# Changing a nanobody against a Heliomicrobium carrier domain

The starting design is a 119-residue nanobody that sets its three binding loops, CDR1 to CDR3, against a largely helical face of a carrier domain-containing protein from Heliomicrobium. All structures and effects on binding here come from computation, not experiment.

Target sequence: MQVERDRIVALIMDVLADVVEDEALPEGFPPKTDWNEQIKIFGRDGLLDSVGLVTLIVDVEQQVEEQTGRSIVLADERAMSQKQSPFQTIGTLADYVMTLF

Starting nanobody: QVQLVESGGGLVQAGGSLRLSCAASGSIFRILMMGWYRQAPGKQRELVAAIILGFMIDYADSVKGRFTISRDNAKNTVYLQMNSLKPGDTAVYYCNLLQLVGRQFPHYWGQGTQVTVSS

A model of the two together, with the target as the first chain:
Amino acid sequence: MQVERDRIVALIMDVLADVVEDEALPEGFPPKTDWNEQIKIFGRDGLLDSVGLVTLIVDVEQQVEEQTGRSIVLADERAMSQKQSPFQTIGTLADYVMTLF
Amino acid sequence: QVQLVESGGGLVQAGGSLRLSCAASGSIFRILMMGWYRQAPGKQRELVAAIILGFMIDYADSVKGRFTISRDNAKNTVYLQMNSLKPGDTAVYYCNLLQLVGRQFPHYWGQGTQVTVSS
């Protein structure tokens, strides 16, 4: 089955929205209806703390398997070998997911 | 059933050093995060340092450059080297482990170890 990148971006956005569902967004952070690939997840000015990041990563792994039938591992030391952190933005995470198919 | 045993706390003069250790035992599956939180009286528990997903390290800004977290994977043990201690570091330090069991993210906490920094 061919997996489209736009589908992965949408999947990540849905999971991120769920992770922060019960929280007020930081002042100046875009409302969920305006989110795009440039939204920062973790690190400087990122939306998530360490627990939130861990939750996001595991839920993305699970949702990818549920929606595509493909089992991927994002929580792997190979993520460290990337020039840019795959966990910086929605876009960088989607790009990294696409490399694991 | 995961048990966390902290050690290494105590009383130290400002400018001194301490090394905490935390050993995890029991039913360990997929460790997602392991590290240290602290809580001073009347304050909320705050993250001090953690190893995330086995490779990333997160430090509180107030301890960067002074504290170092490390891990011994063979022993499921994390260490916190605390240098240049300040009275503001006085707190109970709790080891924390977050793992994945099925679809659940159970947290486990140690009993805590007191760190007291005298001026």

Numbering runs sequentially along each chain, without an antibody scheme. The binder's Leu32, Met33, Leu100 and Phe105 cover a hydrophobic strip formed by target Val51, Val54, Thr55 and Val58. In CDR2, binder residues 53, 55 and 56 lie over a neighbouring patch that includes target Ile57, Ala75, Met80 and Phe87, while Ile52 and Asp58 meet target Ser50. The binder's Arg30 and Arg103 form salt bridges with target Glu61 and Glu66, respectively.

Each step changes binder residues in the template, the best design so far, and is judged against it.

## Step 1: Leu32 to Tyr, Leu53 to Phe, Met56 to Leu

Q: Leu32 touches target Val54 and Val58, the binder's Leu53 meets target Val54, Ile57 and Ala75, and Met56 meets target Leu53 and Phe87. What do two aromatic rings and a leucine do here?

A: The design ranks better and becomes the template. Tyr32 keeps both valines, Phe53 adds target Leu53, and Leu56 lies against target Phe42, Met80 and Phe87. Fuller hydrophobic packing probably outweighs the loss of Arg30's salt bridge and Leu100's contact, though no single change can be credited.

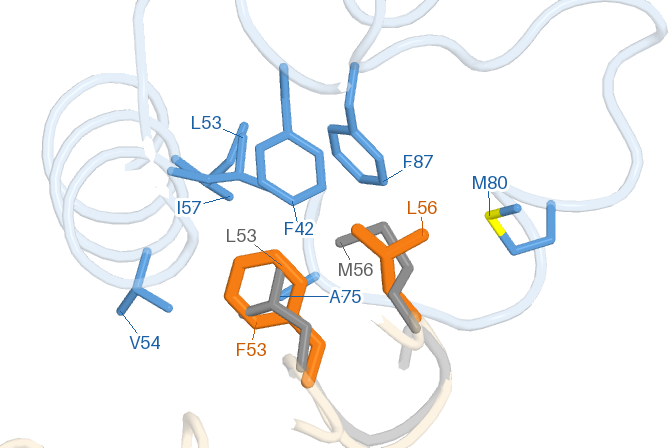
Leu53 to Phe and Met56 to Leu near target Phe42, Leu53, Ile57 and Phe87, with old side chains gray, new ones orange and target residues blue. In every panel, a dashed line is a polar contact in that particular model; some don't hold up in repeat predictions, and the text doesn't count them.

## Step 2: Tyr32 to Ile

Q: Tyr32 in CDR1 spans target Val54 and Val58. How does isoleucine compare?

A: Predicted affinity is far lower. Ile32 reaches only Val54, and the binder's Phe55 loses target Ala75. A short, branched side chain seems unable to span the strip.

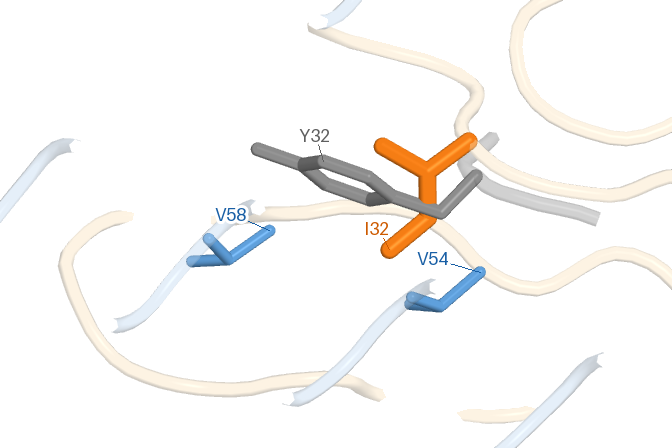
Tyr32 to Ile beside target Val54 and Val58.

## Step 3: Ile52 to Thr, Leu56 to Thr

Q: Both CDR2 residues touch target Phe42; Ile52 also meets target Ser50, and Leu56 target Met80 and Phe87. What happens with threonine at both?

A: The variant ranks far worse, and no reliable placement on the target emerges. Smaller, more polar side chains plausibly cover this oily patch poorly, but there are no contacts to confirm it.

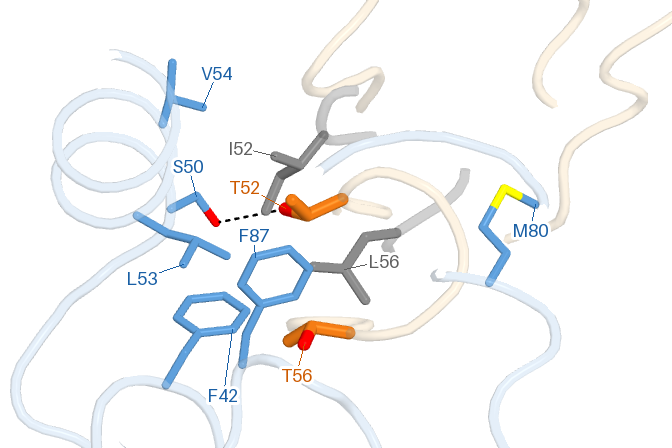
Ile52 to Thr and Leu56 to Thr with target Phe42, Ser50, Met80 and Phe87.

## Step 4: Leu98 to Trp, Phe105 to Leu

Q: In CDR3, Leu98 rests on target Val54, and Phe105 on Val54 and Val58. What comes of enlarging one and shrinking the other?

A: The pair is predicted to stabilize the complex, giving a new template. Trp98 takes up target Val51 while Leu105 holds both valines. Tyr32 gains target Ala75 and a hydrogen bond to Glu61, and Phe53 gains target Phe87, although Phe55 and Leu56 give up some packing. Redistributing the bulk may let the loops settle more closely.

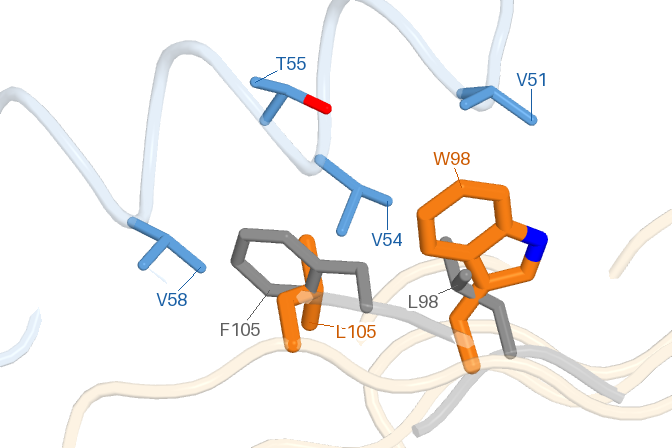
Leu98 to Trp and Phe105 to Leu over target Val51, Val54, Thr55 and Val58.

## Step 5: Ile52 to Leu, Arg103 to Gly

Q: Ile52 touches target Phe42 and Ser50. Arg103 pairs with target Glu66, leans on Gln62 and makes a backbone hydrogen bond there. How do leucine and glycine fare?

A: Predicted affinity is about the same, so the template stays. Leu52 trades Phe42 for target Leu53 and Val54, and Gly103 keeps just the backbone bond. Either the salt bridge matters little or the changes offset each other.

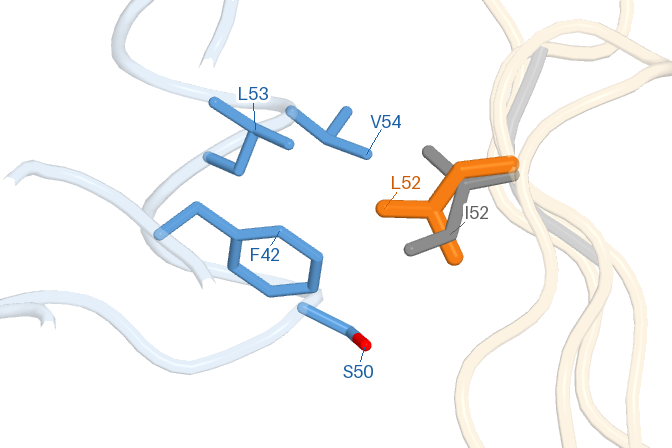
Ile52 to Leu near target Phe42, Ser50, Leu53 and Val54.

## Step 6: Phe55 to Ala

Q: Phe55 in CDR2 lies against target Asp76, Glu77, Ala79, Met80 and Phe87. What follows when its ring is removed?

A: The design is a poorer predicted binder. Ala55 touches only Met80, and neighbouring Leu56 swaps target Phe87 for Met80. Arg30 regains its salt bridge to target Glu61, but a methyl group apparently cannot replace the ring's broad surface.

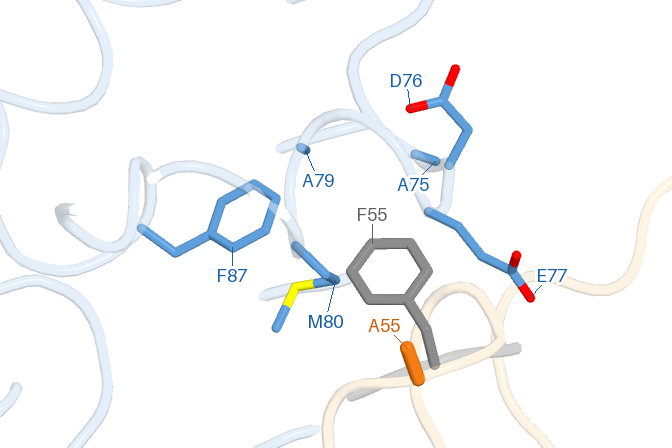
Phe55 to Ala beside target Asp76, Glu77, Ala79, Met80 and Phe87.

## Step 7: Met33 to Ile, Leu56 to Tyr

Q: Met33 covers target Ser50, Val51 and Val54, and Leu56 meets target Phe42 and Phe87. What is the effect of a branched chain at 33 and a ring at 56?

A: Together they are predicted to impair binding greatly. Ile33 keeps the same partners, but Tyr56 finds no lasting contact, and the hydrogen bonds from Tyr32 to target Glu61 and Asp58 to target Ser50 vanish. An ill-fitting tyrosine is the likelier cause, though it is not tested alone.

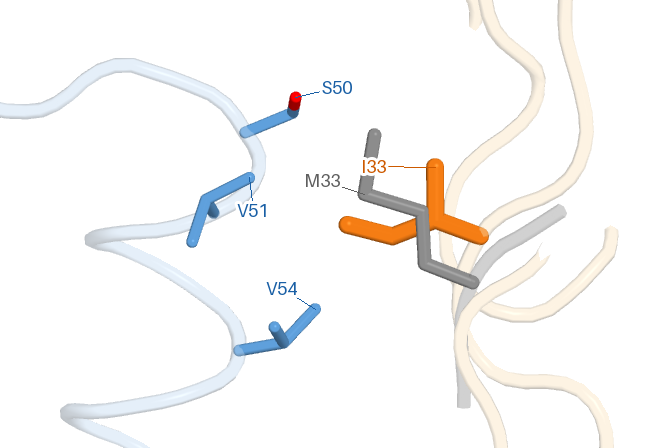
Met33 to Ile next to target Ser50, Val51 and Val54.

## Step 8: Trp98 to Asn, Arg103 to Gly

Q: Trp98 sits on target Val51, and Arg103 engages target Gln62 and Glu66. How do two smaller residues compare?

A: This variant ranks worse. Asn98 only grazes target Val54, Gly103 only grazes Gln62, and Leu100 leaves target Val58. Since Gly103 is tolerated in step 5, suspicion falls on the loss of tryptophan's hydrophobic cover.

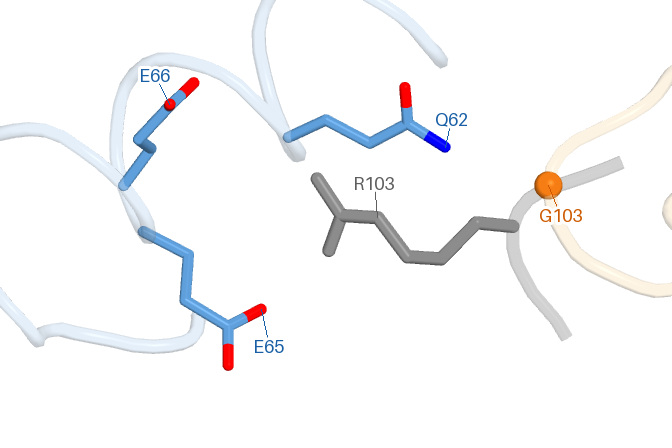
Arg103 to Gly near target Gln62, Glu65 and Glu66.

## Step 9: Ile52 to Met, Phe55 to Leu

Q: Ile52 meets target Phe42 and Ser50, while Phe55 spreads from target Asp76 to Met80 and Phe87. What do different hydrophobic shapes do?

A: They are predicted to destabilize the complex substantially. Met52 adds target Val54, but Leu55 retains only Glu77 and Met80, and Leu56 loses Phe87. Losing the ring probably contributes, yet alanine at 55 costs less, so Met52 or leucine's shape may add a penalty.

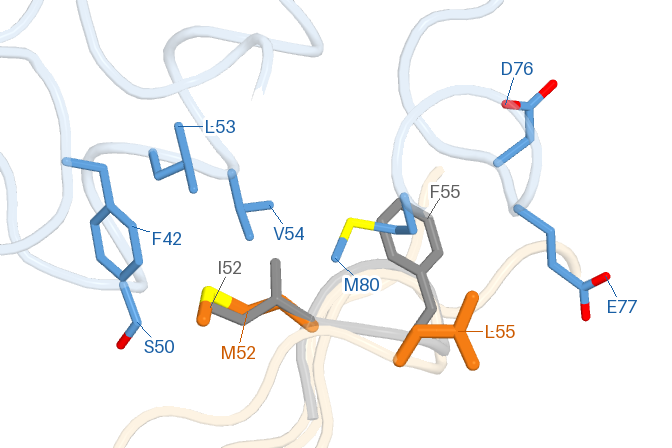
Ile52 to Met and Phe55 to Leu with target Phe42, Ser50, Val54, Glu77 and Met80.

## Step 10: Tyr32 to Trp, Arg103 to Ser

Q: Tyr32 touches target Val54, Val58 and Ala75 and hydrogen-bonds to Glu61; Arg103 contacts target Gln62 and Glu66. What about a larger ring and a short polar residue?

A: Predicted affinity is lower. Trp32 extends its packing to target Ile57 and Glu61 but lacks the hydrogen bond, and Ser103 keeps only the backbone bond to Gln62. The wider contact may not repay the polar interactions lost.

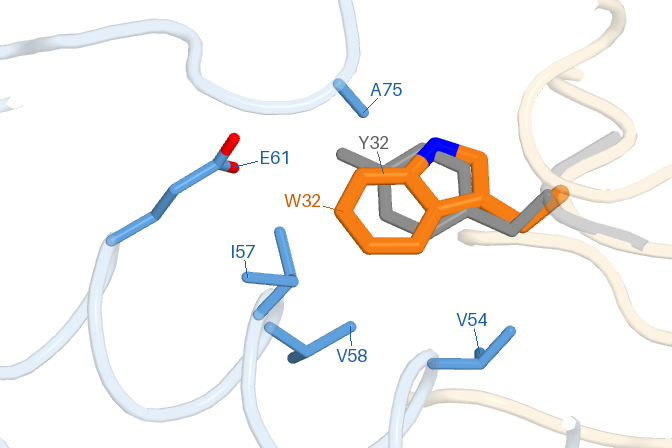
Tyr32 to Trp among target Val54, Ile57, Val58, Glu61 and Ala75.

## Step 11: Tyr32 to Arg, Ile52 to Pro, Phe55 to Trp

Q: Tyr32 covers target Val54 and Val58, Ile52 meets target Phe42 and Ser50, and Phe55 lies by target Met80 and Phe87. What happens when all three change?

A: The result ranks far worse, with no dependable bound arrangement. A charge over the valines, a proline constraining CDR2 or an oversized ring could each be responsible.

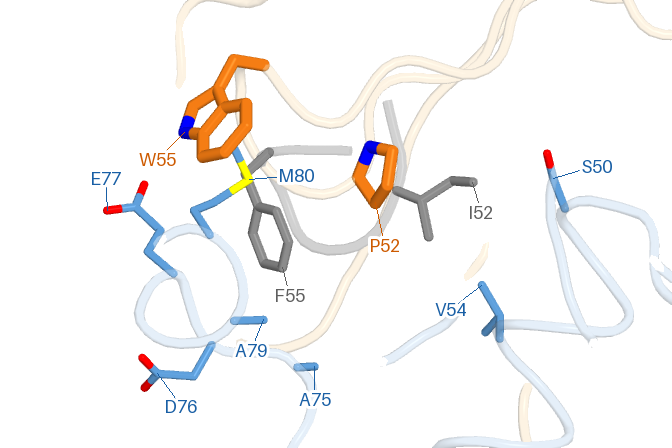
Ile52 to Pro and Phe55 to Trp, laid onto the earlier design's pose, near target Ser50, Val54, Glu77 and Met80.

## Step 12: Leu100 to His, Leu105 to Glu

Q: Both CDR3 leucines touch target Val58, and Leu105 also touches Val54. How do polar replacements fare?

A: They make a much poorer predicted binder. His100 has no stable partner, Glu105 merely brushes Val58, and Tyr32 loses target Glu61 and Ala75. A carboxylate is probably unwelcome on a hydrophobic strip bordered by acidic residues.

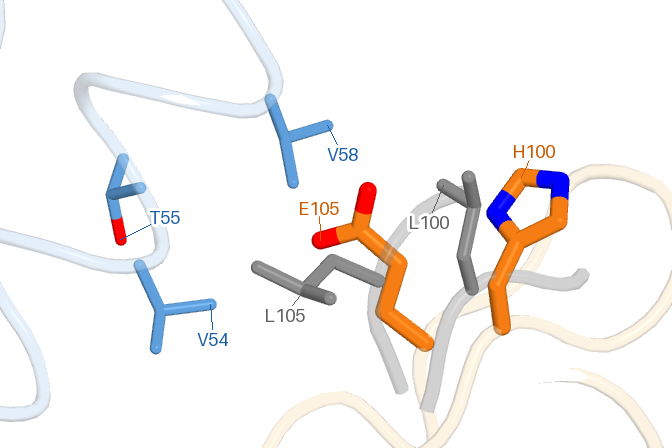
Leu100 to His and Leu105 to Glu by target Val54, Thr55 and Val58.

## Step 13: Pro106 to Leu

Q: Pro106 in CDR3 has no consistent contact with the target. What does leucine do there?

A: It is predicted to improve binding, and this design becomes the template. Leu106 also stays clear of the target, while Leu100 loosens from target Val58 and Arg30 loses a hydrogen bond to the backbone of target Ala75. The contacts do not explain the gain; removing proline may relax the loop.

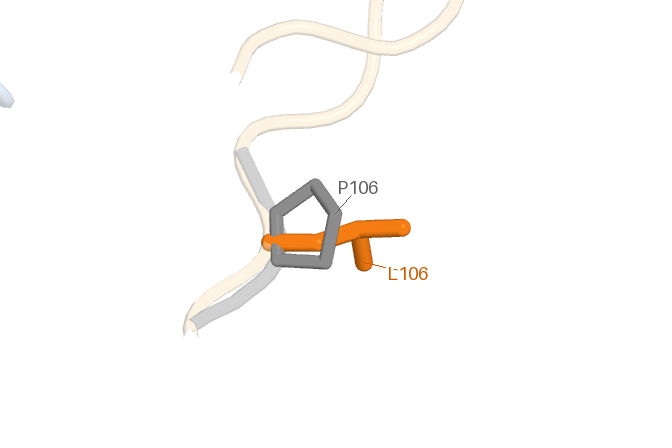
Pro106 to Leu, with no target residue close enough to be drawn.

## Step 14: Arg30 to Trp, Leu105 to His

Q: Arg30 forms a salt bridge with target Glu61, and Leu105 covers target Val54, Thr55 and Val58. What follows from placing a ring at each?

A: Predicted affinity is far lower, and the binder shifts on the target. Trp30 lies along target Ala75, Asp76, Glu77 and Met80, and His105 touches Val58 and hydrogen-bonds to Glu61. However, Tyr32 loses target Val58 and Glu61, and Met33 loses Val51. The new contacts seem to come at the expense of the central strip.

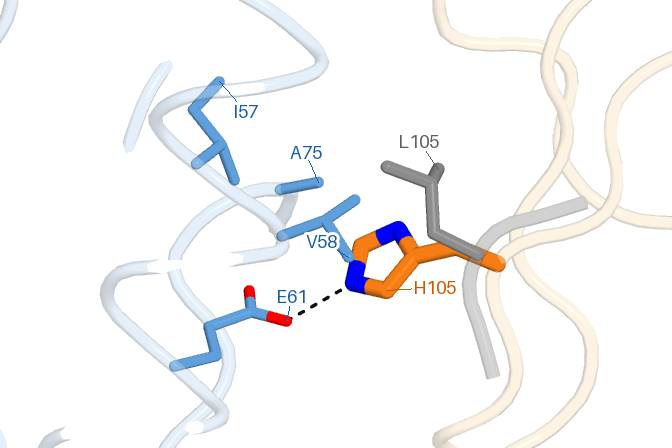
Leu105 to His, with the old binder laid onto the new pose, near target Ile57, Val58, Glu61 and Ala75.

## Step 15: Asp58 to Gln, Trp98 to Lys, Leu100 to Gly

Q: Asp58 touches target Phe42 and hydrogen-bonds to Ser50, Trp98 rests on target Val51, and Leu100 skims target Val58 and Gln62. What do these changes do together?

A: They are predicted to destabilize the complex greatly. Gln58 keeps its partners and adds a bond to Ser50's backbone. Lys98 still reaches Val51, but Met33 no longer does, and Gly100 has no lasting contact. Poorer cover of Val51 or a floppier CDR3 may be to blame.

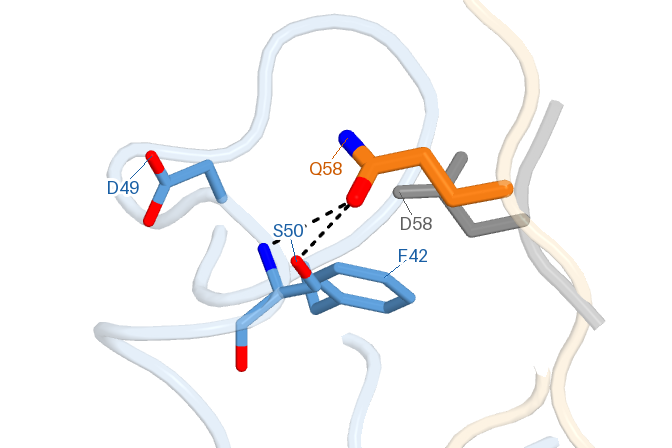
Asp58 to Gln beside target Phe42, Asp49 and Ser50.

## Step 16: Leu105 to Ile

Q: Leu105 meets target Val54, Thr55 and Val58. How does its isomer compare?

A: Isoleucine ranks worse, keeping only Val54. The two are similarly hydrophobic, so branching nearer the backbone probably limits its reach.

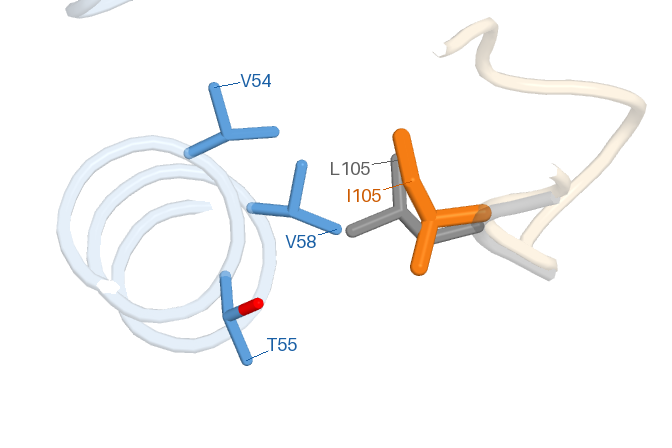
Leu105 to Ile over target Val54, Thr55 and Val58.

## Step 17: Phe53 to Ala, Leu100 to Arg

Q: Phe53 nestles among target Leu53, Val54, Ile57, Ala75 and Phe87, while Leu100 skims target Val58 and Gln62. What is the effect of trimming one and charging the other?

A: The pair is predicted to impair binding severely. Ala53 keeps only Ala75, while Arg100 touches Gln62 and forms a salt bridge with target Glu61. That ion pair apparently cannot make up for an emptied hydrophobic site.

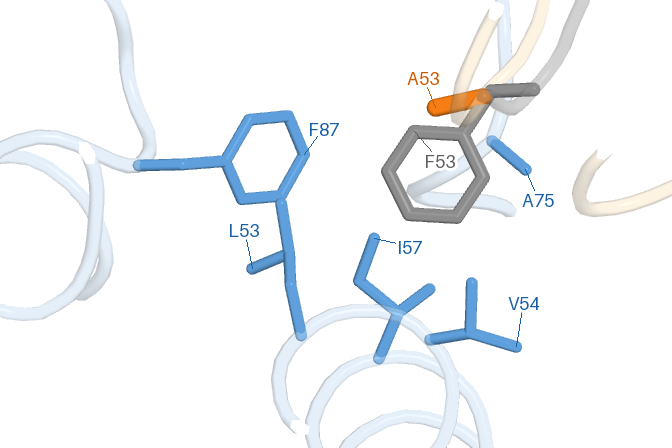
Phe53 to Ala among target Leu53, Val54, Ile57, Ala75 and Phe87.

## Step 18: Phe55 to Ala, Arg103 to Gly

Q: Phe55 contacts target Asp76, Glu77, Ala79, Met80 and Phe87, and Arg103 contacts target Gln62. What happens when both are cut back?

A: The design is a poorer predicted binder. Ala55 holds only Glu77 and Met80, Leu56 loses Phe87, and Gly103 retains its backbone bond. The binder's Arg71 gains a salt bridge to target Glu77, but the outcome resembles step 6, suggesting that the missing ring dominates.

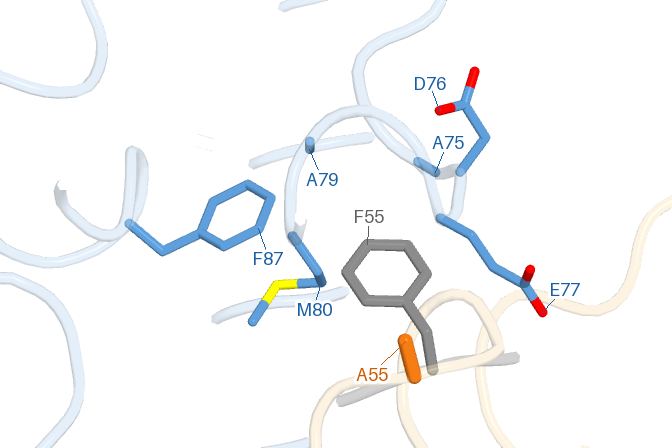
Phe55 to Ala near target Glu77, Ala79, Met80 and Phe87.

## Step 19: Tyr32 to Phe, Phe55 to Arg

Q: Tyr32 hydrogen-bonds to target Glu61, and Phe55 lies by target Asp76, Glu77, Met80 and Phe87. How does removing the hydroxyl at 32 and adding a charge at 55 turn out?

A: The variant ranks far worse. Phe32 still covers target Val54, Val58 and Ala75 but cannot make the hydrogen bond. Arg55 touches only Met80, pairing with neither acidic residue. Both losses plausibly contribute.

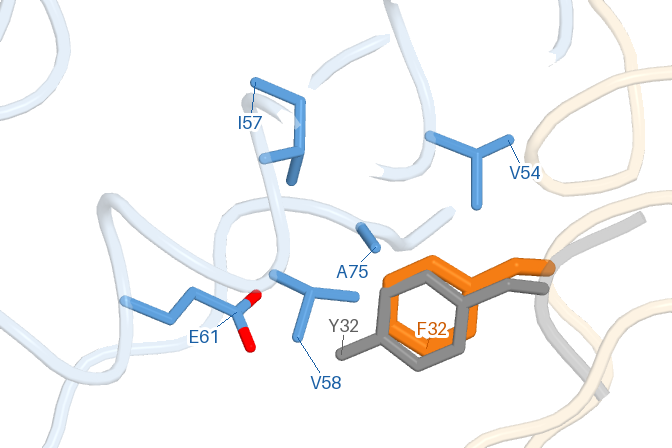
Tyr32 to Phe beside target Val54, Val58, Glu61 and Ala75.

## The final design

The best design is the template from step 13, which ranks far better than the start and has a confidently predicted interface. It carries Leu32 to Tyr, Leu53 to Phe, Met56 to Leu, Leu98 to Trp, Phe105 to Leu and Pro106 to Leu.

Final sequence: QVQLVESGGGLVQAGGSLRLSCAASGSIFRIYMMGWYRQAPGKQRELVAAIIFGFLIDYADSVKGRFTISRDNAKNTVYLQMNSLKPGDTAVYYCNLWQLVGRQLLHYWGQGTQVTVSS

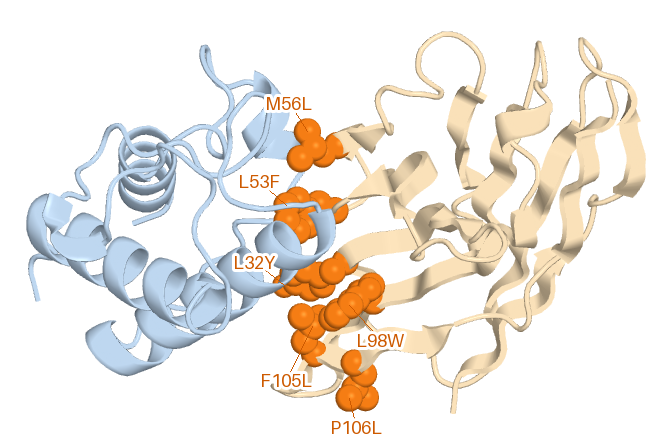
The whole final complex, with the target pale blue, the binder pale orange and side chains that differ from the start as orange spheres.

## What this target wants from a binder

The predictions favor close hydrophobic cover of two adjoining surfaces. Along target Val51, Val54 and Val58, they favor binder Met33, bulky Trp98, Leu105 and Tyr32, which also hydrogen-bonds to target Glu61. Over target Phe42, Leu53, Ile57, Met80 and Phe87, they favor phenylalanines at binder positions 53 and 55, flanked by medium aliphatic side chains at 52 and 56. Just outside the interface, leucine is preferred to proline at 106.

At the rim, the binder's Asp58 bonds to target Ser50 and Arg30 pairs with target Glu61, though neither is tested alone. The side chain at binder position 103 appears more negotiable.

The predictions disfavor isoleucine at 32 or 105 and loss of the ring at 55, each shown by a single change. Combined changes also argue against shrinking 53, placing tyrosine at 56, or putting polar or charged side chains on the hydrophobic surfaces. In these models, a new salt bridge or hydrogen bond does not rescue a design that gives up that packing.